Student: The target is a DUF7793 domain-containing protein from Flavobacteriaceae, possibly just one domain of it. Its sequence is: MTSEKDIIQFDRAKLWTENGILFCQIRNTNVNLNLEIETLDNYINAVVKLCNGKPMPFLIDLRSSQGTILNPAAKLLAGNNDLKKLRLSEAFIINSIKMKLLINSYKRIFEPVTPFQIFDNLKDGLEYCIKIKNDYYDGER

The binder is a nanobody, numbered sequentially along its chain rather than by an antibody scheme, and it starts as: QVQLQESGGGLVQAGGSLRLSCAASGSISSLGSVTWYRQAPGKQREWVATMMRSGEGYYASSVEGRFTLSRDNAKNTVYLQMNSLKPEDTAVYYCNLWYNNRDYWGQGTQVTVSS

Folding the sequences together gives this model.
């Protein structure tokens, strides 16, 4: 039904909106994050569709992810013009130091513009995203 | 069109309890996520608690352990049980519903906790 069109499931990712937040859960990625350009484009298109023109904080759950992000994928994610308009901030949810280093490197080298924070649990990430959403939209209400 | 109605506010002594309700009506097939905010005079609106679609509840640190969310899907209603109330909990409480990529707001219900 049209009222339930806020979840898009991929083989290795689940994307949805809830509470004005774009959730992205990435699972079981192998050590080679050489996503085909078509696959990455599909994820980006899903984010654009789910946000539907409304800028949102992104909550990116990487606790079930392994591997890394290679330069072509990082450049595509960082440089996509639609994502630049939509991602107000990023909350990364992790459970390893390896992933923390990966995220910090990605943000430093490719995408230093979008504000972000890294968390080890969902509650703190959610609270961050709720604050970002409310700060952004409270000036309109 | 979706409408929200808060209820259950009132005057209560410190240490007391109140249960707030947020009832959704209109063109709604299922209850989305519901968030409670509060705003005291002269202060910014602050987040209190969120009931996710899954039924999982998340709470601001200032209320965790004292406030509990619950949901009645048949009535499209979320409840906020507020125990061990303190004077600093005094505020207008608003519910917010996220549904079909939109926010819907109630008009608020006053909670006053006397010392």
């Amino acid at each position: 039904m049209t009222s339930e069109k806020d979840i898009i499931q991929f083989d290795r990712a689940k994307l949805w909106t809830e509470n004005g937040i774009l959730f992205c859960q990435i699972r079981n990625t192998n050590v080679n994050l050489n996503l085909e350009i078509e696959t990455l484009d599909n994820y980006i298109n899903a984010v654009v569709k789910l946000c539907n023109g409304k800028p949102m904080p992104f909550l990116i759950d990487l606790r079930s992810s392994q591997g890394t992000i290679l330069n072509p994928a990082a450049k595509l994610l960082a440089g996509n013009n639609d994502l630049k308009k939509l991602r107000l901030s990023e909350a990364f949810i992790i459970n390893s130091i390896k992933m923390k280093l990966l995220i910090n490197s990605y943000k430093r080298i490719f995408e230093p513009v979008t504000p972000f924070q890294i968390f080890d649990n969902l509650k703190d990430g959610l609270e961050y995203c709720i604050k970002i959403k409310n700060d952004y939209y409270d000036g309109e209400r | 069109q979706v409408q929200l109605q808060e209820s259950g506010g009132g005057l209560v002594q410190a240490g007391g309890s109140l249960r707030l309700s947020c009832a959704a009506s209109g063109s709604i097939s299922s209850l989305g996520s519901v968030t409670w905010y509060r705003q005291a005079p002269g202060k910014q609106r602050e987040w209190v608690a969120t009931m996710m679609r899954s039924g999982e509840g998340y709470y601001a640190s200032s209320v965790e352990g004292r406030f509990t969310l619950s949901r009645d899907n048949a009535k499209n209603t979320v409840y906020l049980q507020m125990n061990s109330l303190k004077p600093e909990d005094t505020a207008v409480y608003y519910c917010n519903l996220w549904y079909n990529n939109r926010d819907y707001w109630g008009q608020g219900t006053q909670v006053t906790v006397s010392s």

Where does it sit?

Tutor: Over the target's strand residues T17, E18 and F23, the loop at N19 and G20, and a helix running from K123 to N134. All the structures and outcomes we discuss are a model's predictions, plausible but untested by experiment.

Student: The binder's R53, in CDR2, forms salt bridges with target D6 and E18 and hydrogen bonds to the T17 backbone. Its own backbone bonds to E18. Is R53→P an upgrade?

Tutor: No, it is predicted to be a large downgrade, with no reliable binding pose. Proline lacks both the charge and a backbone NH, and may also distort the loop.

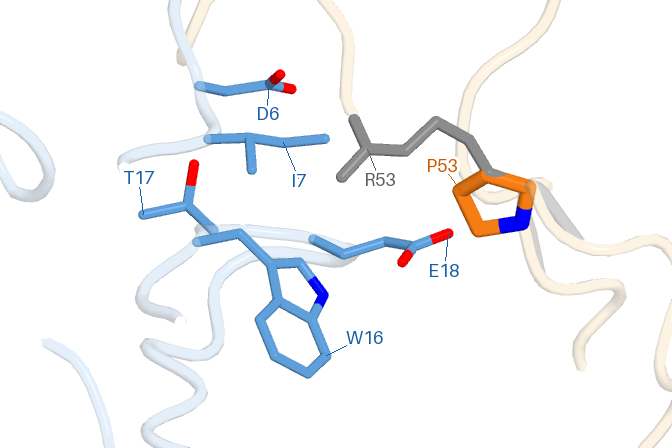
R53→P laid onto the running best's pose near target D6, T17 and E18, with the old side chain gray, the new one orange and target residues blue. The close-ups each come from a single predicted structure, whose polar contacts are dashed; the text counts only contacts that most of the models share.

Student: The binder's T50, also in CDR2, only grazes target N19 and I130. Would you expect T50→Q to loosen the hold?

Tutor: Yes, the predicted hold loosens greatly, and no clear pose emerges. Perhaps the partly hydrophobic surroundings cannot satisfy an amide's hydrogen bonds.

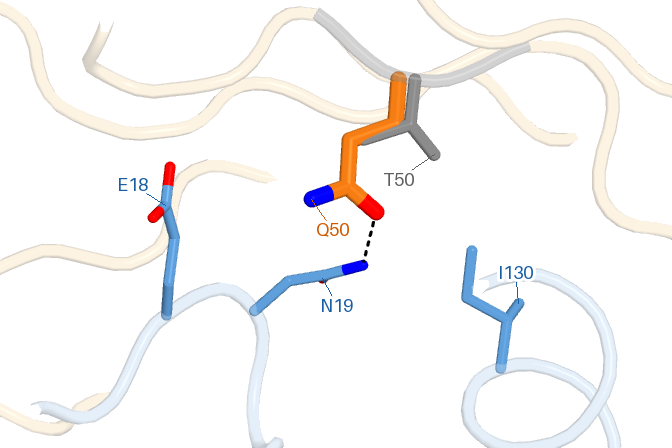
T50→Q with target E18, N19 and I130.

Student: Next is S30→N/R53→Q. The binder's S30, in CDR1, hydrogen bonds to target E4, and R53 pairs with D6 and E18. Is predicted binding stronger or weaker?

Tutor: Neither; about equal, so we keep the starting design. N30 makes no lasting contact, and Q53 retains only the backbone bond to E18. In this combination the salt bridges seem dispensable.

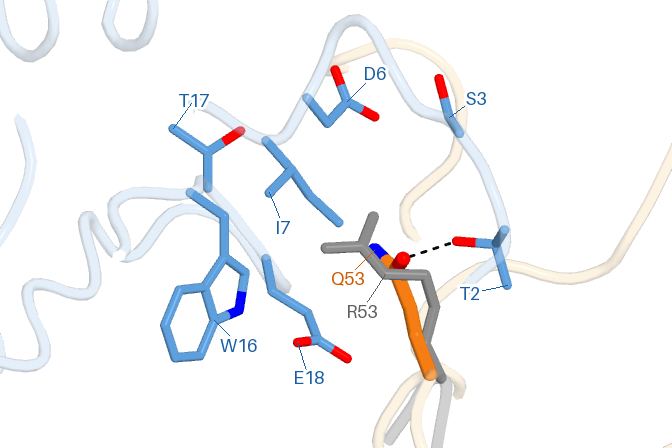
R53→Q with target D6, T17 and E18.

Student: Back to the binder's T50 and its faint contact with target N19 and I130. Does T50→N weaken or strengthen the association?

Tutor: It sharply weakens the modelled association, again leaving no dependable pose. The shorter amide fares like glutamine, which suggests that polarity is more of a problem than length.

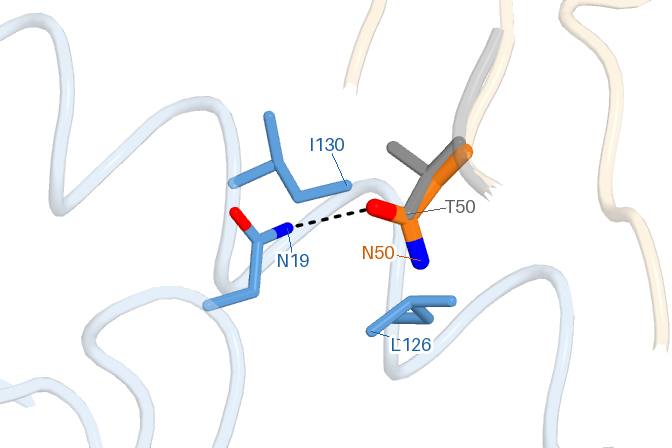
T50→N with target N19, L126 and I130.

Student: The binder's S33, in CDR1, rests on target E18 and bonds to the N19 backbone. Its W98, in CDR3, covers E18, N19, G20, K54 and M56. Is S33→N/W98→S an improvement?

Tutor: No, a large predicted regression, without a trustworthy pose. One mutation adds bulk and the other removes a broad ring, but this variant cannot tell us which matters.

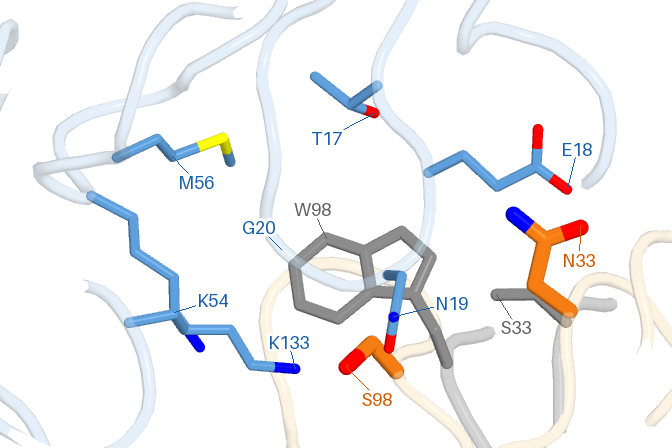
S33→N/W98→S laid onto the running best's pose near target E18, N19, G20, K54 and M56.

Student: How would you characterise T50→L, again replacing the threonine that brushes target N19 and I130?

Tutor: Favourable: predicted binding improves, and this becomes the running best. The binder's L50 nestles against target N19 and L126. Its N101 also gains a hydrogen bond to T17, while W105 leaves R141. Leucine is about the size of the two amides, so hydrophobic filling probably explains the difference.

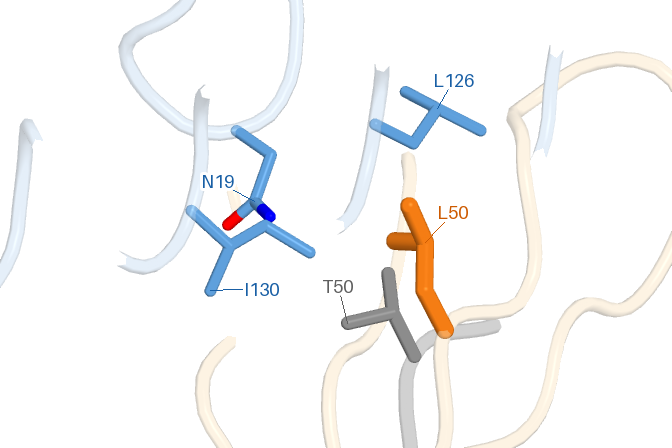
T50→L with target N19, L126 and I130.

Student: The binder's Y59, in CDR2, hardly reaches target K123. Is Y59→V an upgrade?

Tutor: No, more of a sidegrade in the prediction, and it is not kept. Valine skims K123 just as lightly, so the ring apparently adds little to the interface.

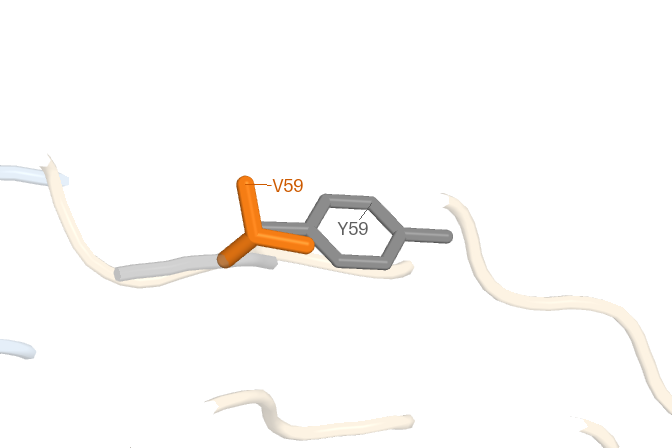
Y59→V, with no target residue near enough to draw.

Student: The binder's M52, in CDR2, lies against target E18 and F23. Would you expect M52→V to loosen the hold?

Tutor: Yes, the computed hold is much looser. Valine keeps E18 but loses F23. Both side chains are hydrophobic, so methionine's length and flexibility are probably what let it reach the aromatic ring.

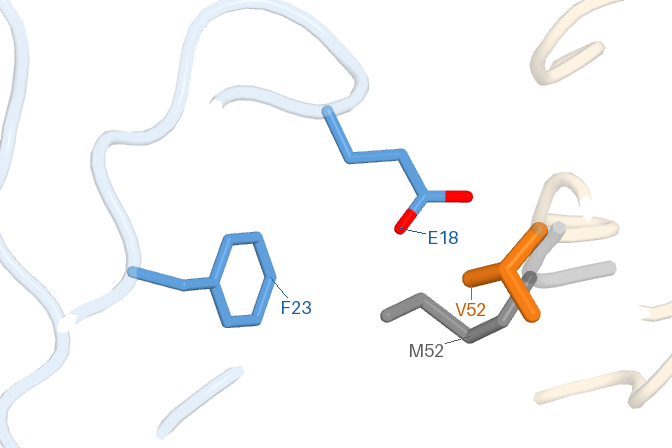
M52→V with target E18 and F23.

Student: In the running best, the binder's S33 leans on target E18. With S33→N alone, is binding stronger or weaker?

Tutor: Far weaker by prediction, with no settled pose. There may be too little room beside E18 for anything larger than serine. This mutation could account for the earlier double variant's result, though that was built on the starting design.

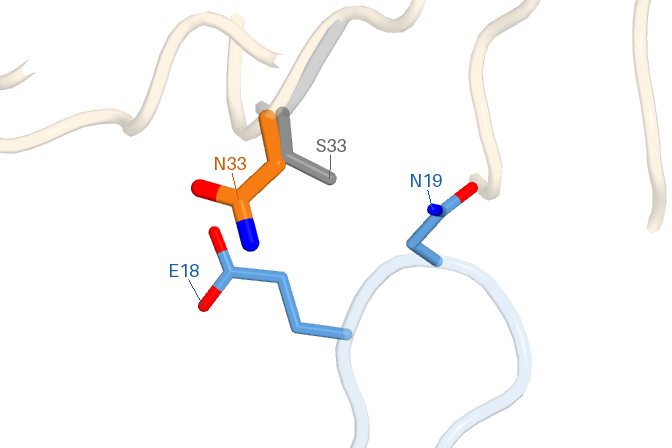
S33→N laid onto the running best's pose near target E18 and N19.

Student: The binder's W98 now spans target E18, N19, G20 and M56. Does W98→T weaken or strengthen the association?

Tutor: It does neither in the model, and tryptophan stays. Threonine packs only against N19, while the binder's framework gains contacts, R45 with target N134 and Y94 with R141. Those may compensate, or the ring may matter less than its size suggests.

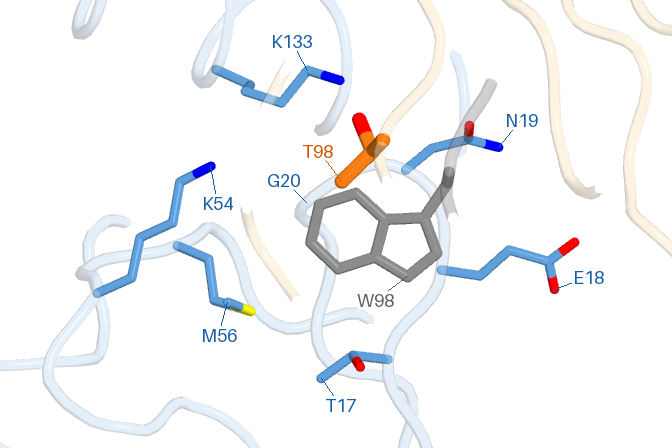
W98→T with target E18, N19, G20 and M56.

Student: The binder's R53 currently pairs with target D6, bonds to the T17 backbone, and meets E18 through both packing and its own backbone. Is R53→G an improvement?

Tutor: No, a predicted regression, though milder than proline's. Of those contacts only the backbone bond to E18 survives. Glutamine kept that bond too and was tolerated alongside S30→N, so some side chain may help steady the loop even without a charge.

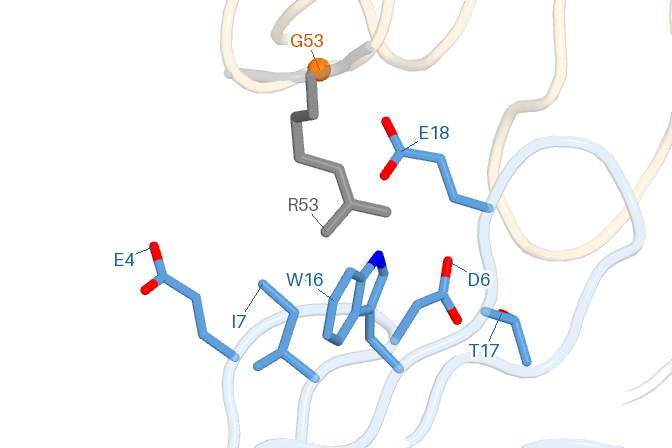
R53→G with target D6, T17 and E18.

Student: How would you characterise S33→D, at the binder serine resting on target E18?

Tutor: Strongly unfavourable: predicted binding suffers, and no convincing pose is found. Aspartate would put a negative charge beside a glutamate. Neutral asparagine also fared badly, however, so crowding may be the shared cause.

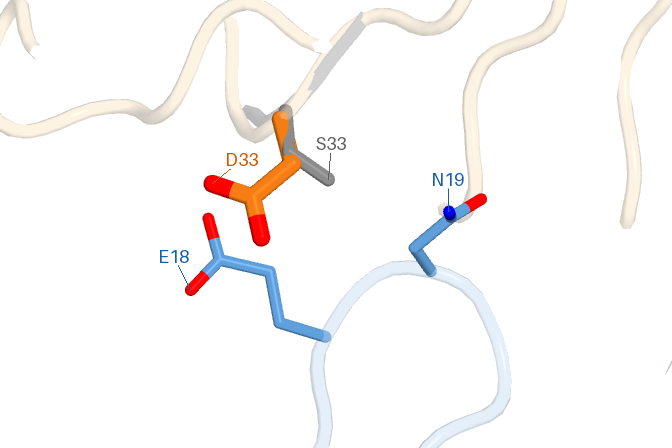
S33→D laid onto the running best's pose near target E18 and N19.

Student: Is W98→Y an upgrade on the binder tryptophan covering target E18, N19, G20 and M56?

Tutor: No, a predicted sidegrade, so it is set aside. Tyrosine keeps all of those but M56, and neighbouring CDR3 residues trade some polar contacts for others. With threonine also tolerated, this position looks permissive.

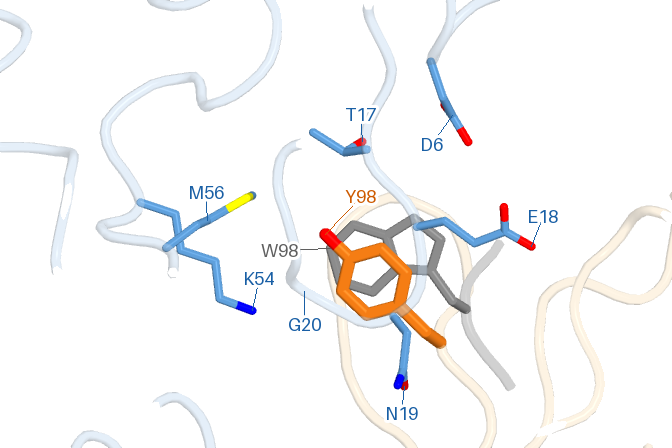
W98→Y with target E18, N19, G20 and M56.

Student: The binder's T35, in CDR1, hydrogen bonds to target N19. Would you expect T35→S to loosen the hold?

Tutor: No, it tightens the predicted hold, and S35 joins L50 in the running best. Serine only grazes N19, so the contacts do not explain the gain. Losing a methyl group might ease crowding, but that is a guess.

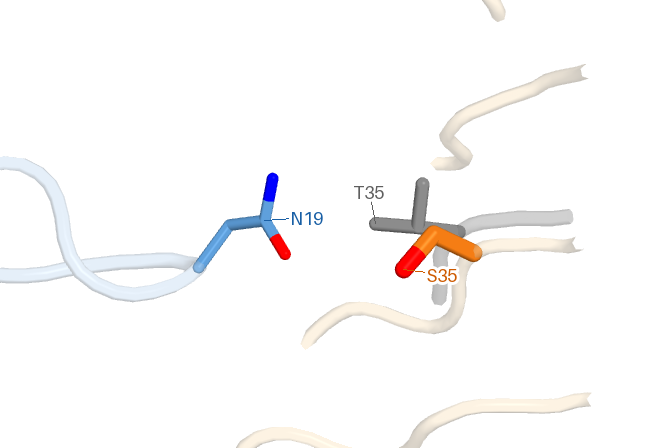
T35→S with target N19.

Student: The binder's Y58, in CDR2, lies across target K123 and L126. Is binding stronger or weaker with Y58→T?

Tutor: Much weaker, the model predicts. Threonine still meets L126 but loses K123. A broad ring can cover both the leucine and the lysine's hydrocarbon stem, which a short side chain probably cannot.

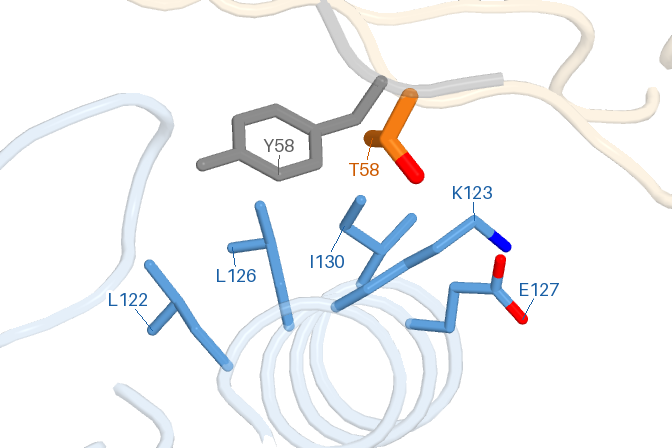
Y58→T with target K123, L126 and their helix neighbours.

Student: Now Y59→V/N101→F. The binder's Y59 currently bonds to target K123 through its backbone. Its N101, in CDR3, lightly brushes target D6, T17, L50, C51, N52 and M56. Does the pair weaken or strengthen the association?

Tutor: It strengthens the predicted association, and both mutations enter the running best. V59 keeps the backbone bond, and F101 settles against target T17, C51 and N52. The binder's S61 gains hydrogen bonds to K123 and E127, while S33 loses one to N19 and W98 leaves K54 and M56.

Y59→V was neutral on an earlier design, so the ring filling a loosely occupied space is a plausible cause. Still, N101→F is not tested alone, and the gain belongs to the pair.

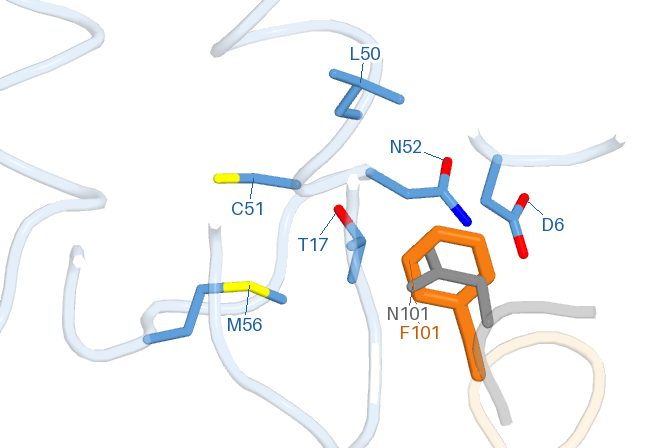
N101→F with target T17, C51 and N52.

Student: The binder's L31, in CDR1, makes no persistent contact with the target. Is L31→P an improvement?

Tutor: No; predicted binding is neither better nor worse, and leucine stays. Proline makes no lasting contact either. Nearby, the binder's S35 gains a hydrogen bond to target N19, and F101 reaches D6, without evident benefit. Position 31 seems to lie outside the working interface.

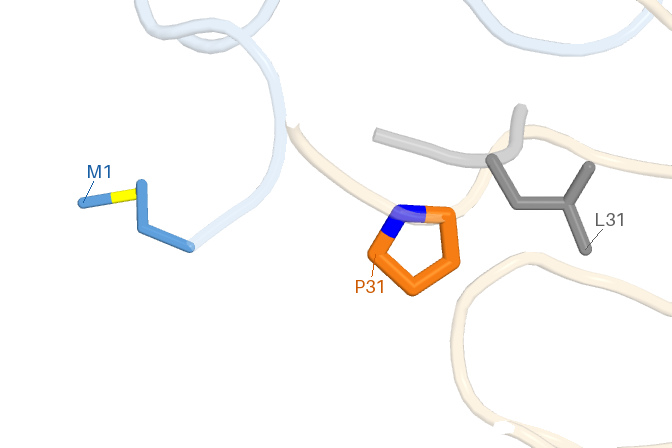
L31→P with target M1.

Student: Which design comes out best overall?

Tutor: The one carrying T35→S/T50→L/Y59→V/N101→F. It has a confidently modelled interface and is predicted to bind far better than the start. Its sequence is: QVQLQESGGGLVQAGGSLRLSCAASGSISSLGSVSWYRQAPGKQREWVALMMRSGEGYVASSVEGRFTLSRDNAKNTVYLQMNSLKPEDTAVYYCNLWYNFRDYWGQGTQVTVSS

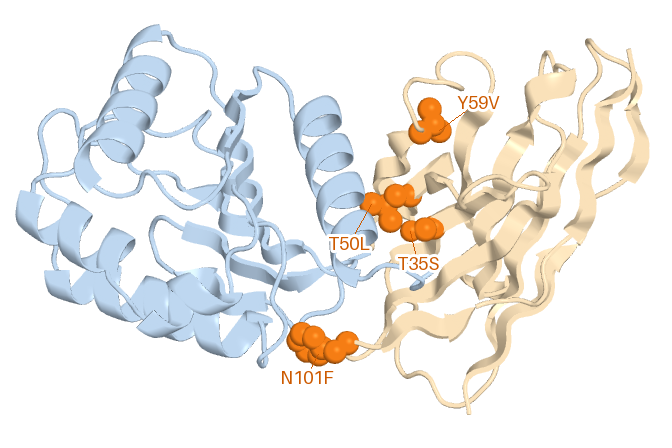
The whole final complex, with the target pale blue, the binder pale orange and the side chains that differ from the start as orange spheres.

Student: So what does this target want from a binder?

Tutor: The predictions favour an interface carried largely by CDR2. That means leucine at binder position 50 against target N19 and L126, a long hydrophobic side chain at 52 reaching F23, and an aromatic ring at 58 over K123 and L126. Position 53 appears to need its backbone bond to E18 and a side chain, with arginine retained although its charge may be optional.

In CDR1 they favour small serines at 33 and 35. In CDR3 they favour phenylalanine at 101 against target T17, C51 and N52, at least together with V59. The framework's Y37, W47, S61 and E64 line the target helix, though no variant probes them. Binder positions 31, 59 and 98 tolerate the single mutations tried.

The predictions warn against amides at 50, asparagine or aspartate at 33, proline or glycine at 53, and short side chains at 52 or 58.